# Designing a minibinder against QueE

The target is 7-carboxy-7-deazaguanine synthase (QueE) from Hyperthermus butylicus.

Target sequence: MSRSARRKTSALNTVLRVVEVFASIQGEGPFTGTYSVFVRLAGCNLRCPFCDTRYAWSLEAGKPLGVEELVEEIARYEPSLVVITGGEPLLQRHPLNSLVEGLESLGLRVQLETNGILPAPARDEQLWRVYHVVSPKDVPVRVPGAKLHPSWVDYARATGRAWFKFLVANEQHVREVAEYVAKLGIPRSRVYIMPLTPEKLDMKELLELHSRIASLAVKWRLNFSPRLHLLVQLP

Starting binder: SDEFKKRFEEVVRKMEELIRRYEETGDEKYLEEALRLAEEAVRLARESGDPELISYALNLLSIALLLQGDFEEADRVLEEAMKIWEEH

All structures and binding effects here are computed rather than measured, and may be mistaken.

## L66F and M82W

In the starting binder, the first baseline, L66 on helix 3 rests against target L59 and L91, and M82 on helix 4 against target R47 and P144. With both made aromatic, predicted affinity is about unchanged, and the baseline stays. F66 adds target G43, while W82 trades R47 for P49 and V143. Touching more residues brings no evident gain.

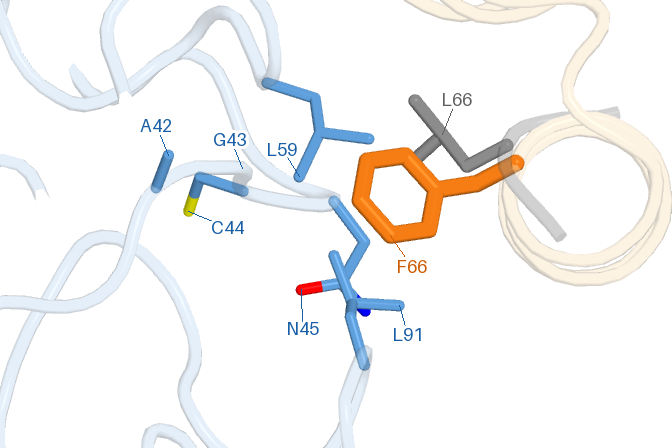
L66F near target G43, L59 and L91, with the old side chain gray, the new one orange and target residues blue. Throughout, dashed lines are the polar contacts of just the one model drawn; the text counts only contacts that most of the models share.

## M82W

This variant replaces only M82, the binder methionine beside target R47 and P144. It scores about level with the baseline and is not kept. The tryptophan meets target P49 and P144 but leaves R47, perhaps exchanging one contact for another of similar value.

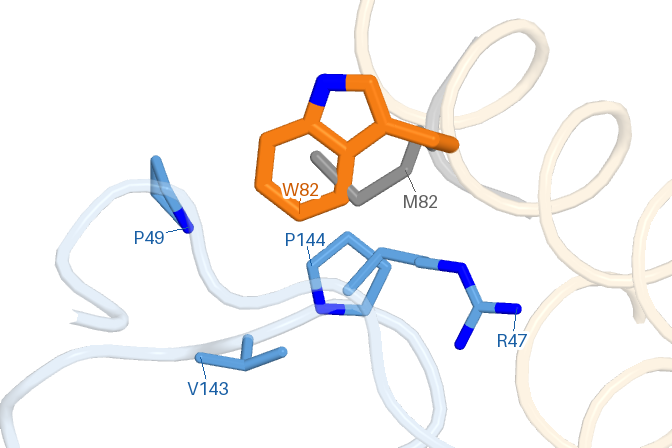
M82W beside target R47, P49, V143 and P144.

## F71L and W85K

Two aromatic residues on binder helix 4 are replaced: F71, which lies against target L59 and E60, and W85, which contacts target P144. Predicted affinity rises, and this variant becomes the baseline. L71 and K85 keep the same partners, so the contacts do not explain the gain, and neither replacement can be credited separately.

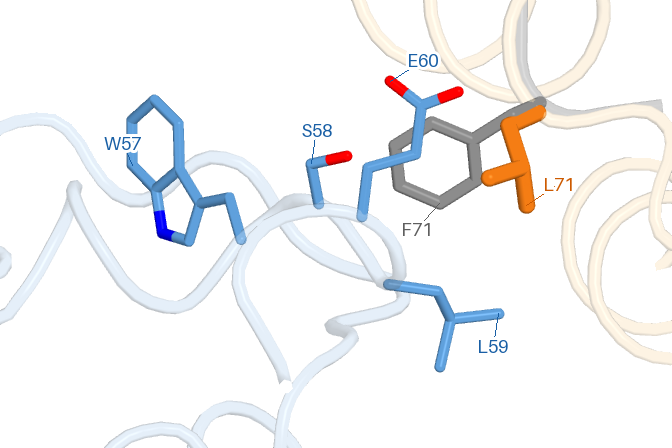
F71L beside target W57, S58, L59 and E60.

## E24R, M82W and K85Y

E24, on binder helix 1, sits near the similarly negative target D124. Binder M82 now touches target R47, P49 and P144, and binder K85 also meets P144. Replacing all three is expected to hurt, so the baseline stands.

R24 forms a salt bridge with target D124, as binder E23 does with target R93. W82 leaves target R47, and Y85 adds target R142. Hydrogen bonds disappear between binder S55 and the target G145 backbone, and between binder N59 and target N45. These losses may offset the new charge pairs, but the responsible replacement is unclear.

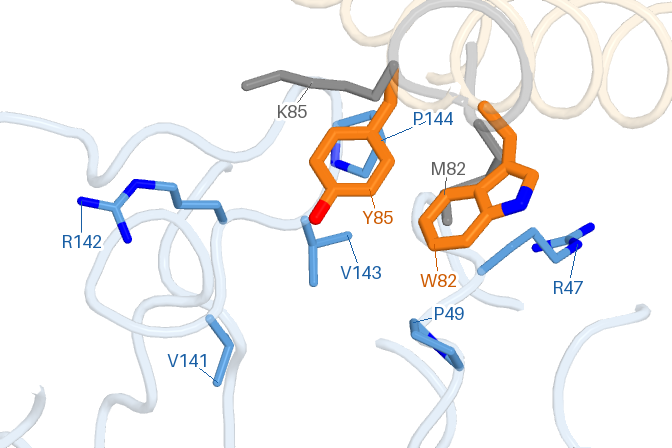
M82W and K85Y near target R47, P49, R142 and P144.

## E24R and M82W

Here the binder keeps K85 while changing E24, near target D124, and M82, against target R47, P49 and P144. Predicted binding hardly moves, and the pair is set aside.

R24 only grazes target N13 and H94, and W82 again trades target R47 for V143. Binder R20 pairs with target E125 but approaches the positive R93. Binder S55 loses its hydrogen bond, and binder L66 and L71 lose some nonpolar contact. Gains and losses plausibly cancel.

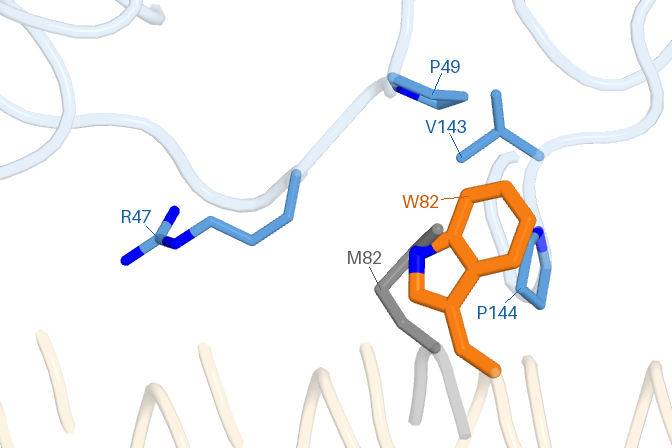
M82W among target R47, P49, V143 and P144.

## K85Y

Binder K85, which rests on target P144, becomes tyrosine with no other replacement. The variant is a poorer predicted binder, and lysine stays.

Y85 still contacts P144, and binder Y22 and E23 gain interactions with target T9 and R93, respectively. However, the hydrogen bonds from binder S55 to target G145 and from binder N59 to target N45 vanish again. In this background the ring may subtly change how the binder sits, which could also account for the earlier triple replacement.

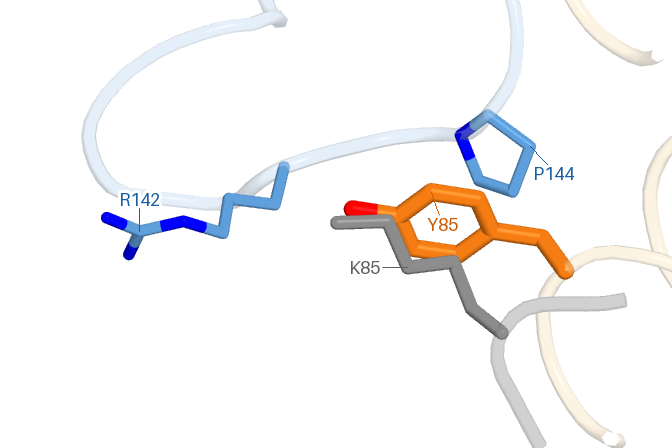
K85Y next to target R142 and P144.

## S62W

S62, a small residue on binder helix 3, makes only faint contact with target N45. Tryptophan here is expected to reduce affinity greatly and is discarded. The binder can no longer be placed reliably, so its new contacts cannot be interpreted. Position 62 lies amid binder interface residues N59, I63 and L66, and there is probably no room for so large a ring.

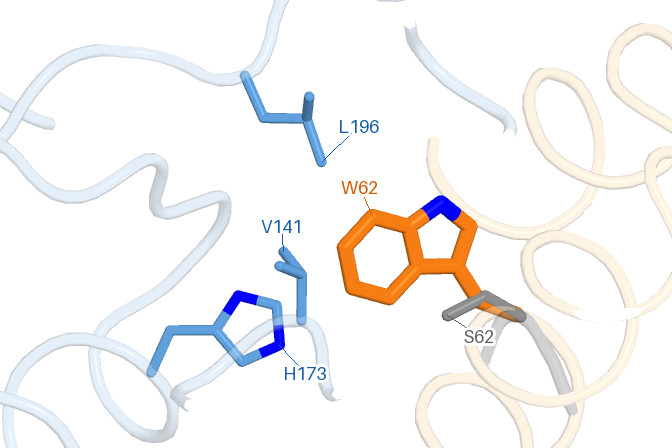
S62W, with the old binder overlaid on the new placement and target V141, H173 and L196 drawn.

## E24R

Binder E24, whose negative charge lies close to target D124, now becomes arginine on its own. This variant scores slightly above the baseline and takes its place.

R24 makes a salt bridge with D124, so the likely benefit is that repulsion gives way to attraction. The effect appears modest and dependent on context: the bridge is absent in the double variant with M82W and does not rescue the triple variant.

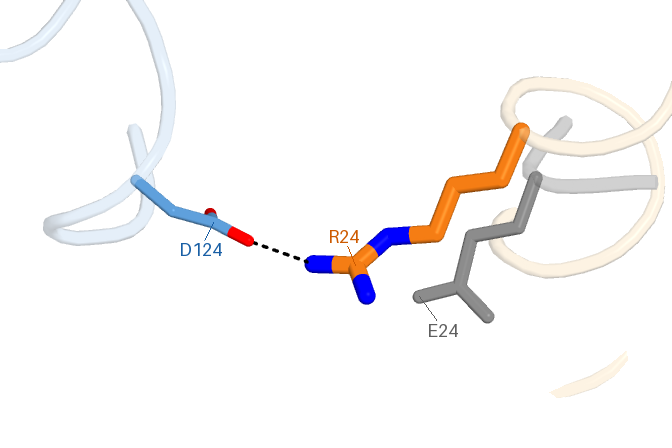
E24R beside target D124.

## S55Y

S55 on binder helix 3 touches target P144 and hydrogen bonds to the backbone of target G145. With tyrosine here, predicted affinity falls slightly, and serine is retained.

The binder settles in a different orientation, with Y55 against G145 and hydrogen bonded to the target N45 backbone. Tyrosine holds its hydroxyl much farther from the helix than serine does, which may prevent it from making the original bond.

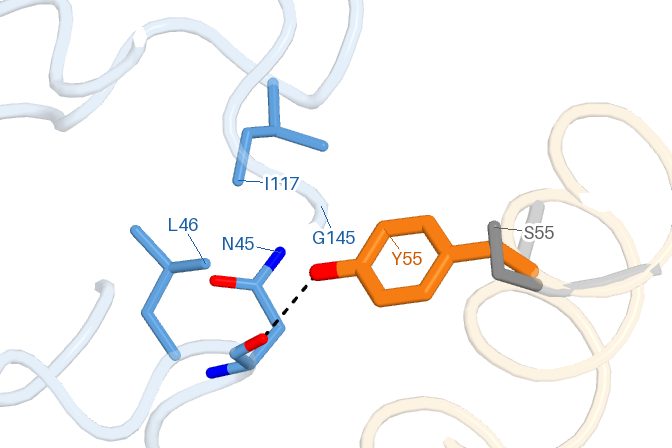
S55Y near target N45, L46, I117 and G145, with the old binder superimposed on the new placement.

## E16L and M82W

E16 on binder helix 1 hydrogen bonds to target H149, while binder M82 lies against target R47, P49 and P144. Together the replacements are expected to reduce affinity, and neither is carried forward.

W82 keeps all those partners and adds a hydrogen bond to the R47 backbone, but L16 merely brushes H149. Despite some gains elsewhere, binder S55 loses its bond to target G145, and binder I63 leaves target L91. Since M82W alone is neutral in the starting design, suspicion falls on losing the polar group at position 16, though no variant isolates it.

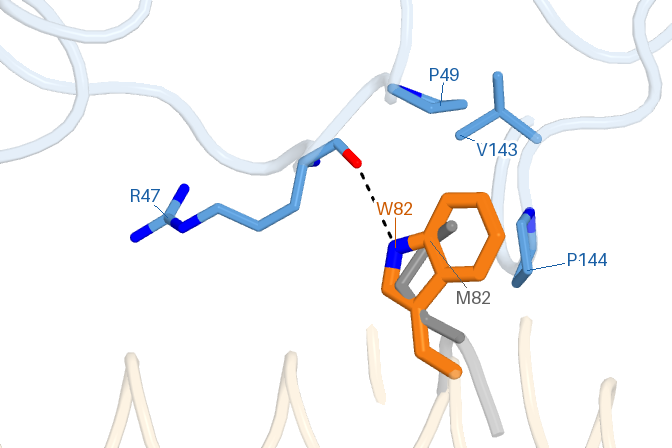
M82W with target R47, P49, V143 and P144.

## L71W and A81S

On binder helix 4, L71 contacts target L59 and E60, and A81 just reaches target P144. The variant scores below the baseline and is dropped.

W71 keeps the same partners, and S81 only skims target P144 and G145. Elsewhere, binder E32 gains a salt bridge to target K8, but binder E16, E23 and N59 lose hydrogen bonds to target H149, H94 and N45, respectively. The larger ring might shift the interface, or serine might suit the helix less than alanine does. These possibilities cannot be separated here.

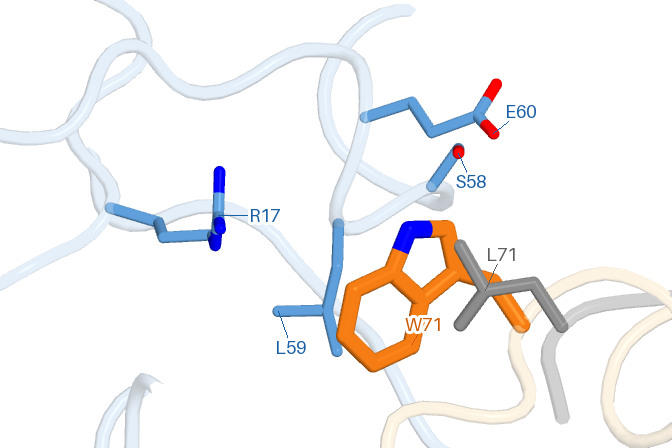
L71W near target R17, S58, L59 and E60.

## E52D, L71W and K85Y

E52 on binder helix 3 has no consistent target partner. Binder L71 lies against target L59 and E60, and binder K85 against target P144. The combination is expected to help slightly and becomes the baseline.

D52 also lacks a consistent partner, W71 lightly touches target W57, S58 and L59, and Y85 stays on P144. Binder N59 gains contact with target I117 while losing a hydrogen bond to target N45, and binder M82 leaves target P49. These contacts offer no clear explanation. K85Y alone is unfavorable in an earlier baseline, so its partners here may offset or alter its effect.

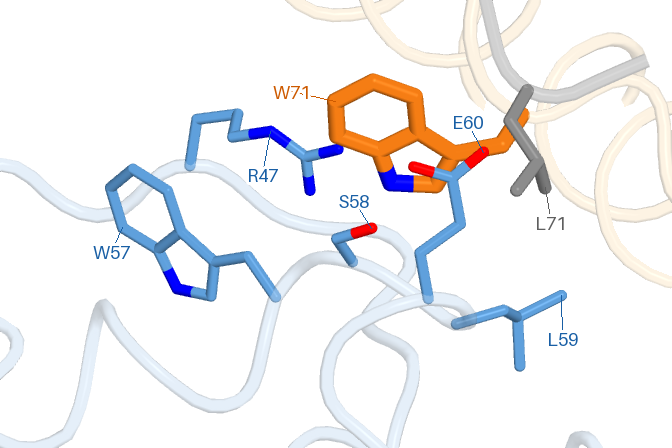
L71W among target R47, W57, S58, L59 and E60.

## E16T and E23K

On binder helix 1, E16 now only grazes target H149. Binder E23 lies against target R93, forms a salt bridge with it, and makes a backbone hydrogen bond with target H94. Predicted affinity falls when both are replaced, so the glutamates remain.

The binder shifts position, leaving T16 without a steady partner and K23 in faint contact with target T9, N13 and H94. Putting a positive charge near R93 is a likely cause, although E16T may contribute.

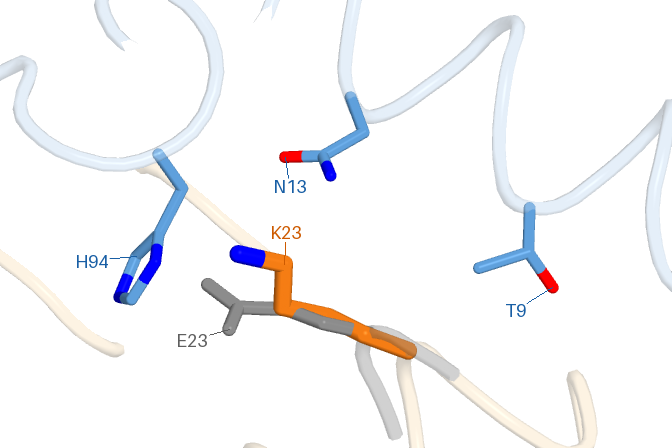
E23K near target T9, N13 and H94, with the old binder overlaid on the new placement.

## W71L

Binder W71, in light contact with target W57, S58 and L59, returns to leucine. The result is a poorer predicted binder, and tryptophan is kept.

L71 contacts target T9, L59 and E60, and binder Y22 and E28 reach target R3, so a simple loss of contact cannot explain the decline. This single replacement does show that tryptophan is favored over leucine when the binder carries D52 and Y85.

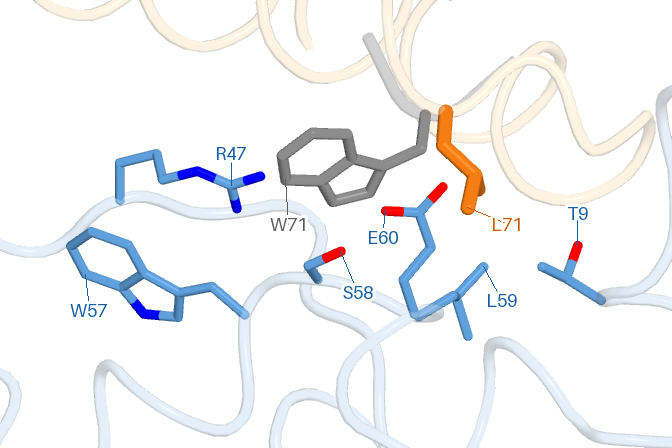
W71L near target T9, W57, S58, L59 and E60.

## The final design and what the target wants

The best design is the variant that introduces E52D, L71W and K85Y. Relative to the start it carries E24R, E52D, F71W and W85Y, and it is a far better predicted binder, with a confidently modelled interface.

Final sequence: SDEFKKRFEEVVRKMEELIRRYERTGDEKYLEEALRLAEEAVRLARESGDPDLISYALNLLSIALLLQGDWEEADRVLEEAMKIYEEH

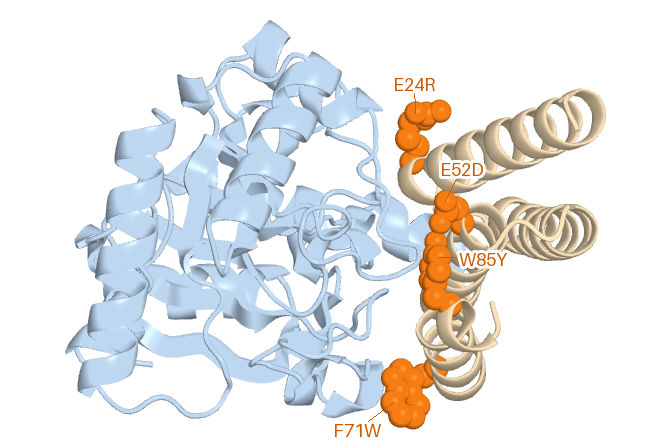
The final complex, with the target pale blue, the binder pale orange and side chains that differ from the start as orange spheres.

The predictions favor a binder whose helix 3 combines compact polar residues with aliphatic ones. Binder S55 and N59 hydrogen bond to the target backbone at G145 and N45, binder I63, L66 and L67 gather around target L91, and binder Y56 rests on target K147. Added bulk is best avoided at binder position 62 and, less strongly, at 55.

Around this center, the predictions favor complementary charges: acidic binder E23 and D75 opposite target R93 and R47, and, for a small gain, binder R24 near target D124.

On helix 4, binder L78 and M82 supply nonpolar contact along target R47, with M82 and Y85 meeting target P144. Larger aromatic residues at binder positions 66 and 82 bring no predicted benefit. W71 and Y85 are favored together with D52, but each also appears in poorer predicted binders, so they are best carried as a set.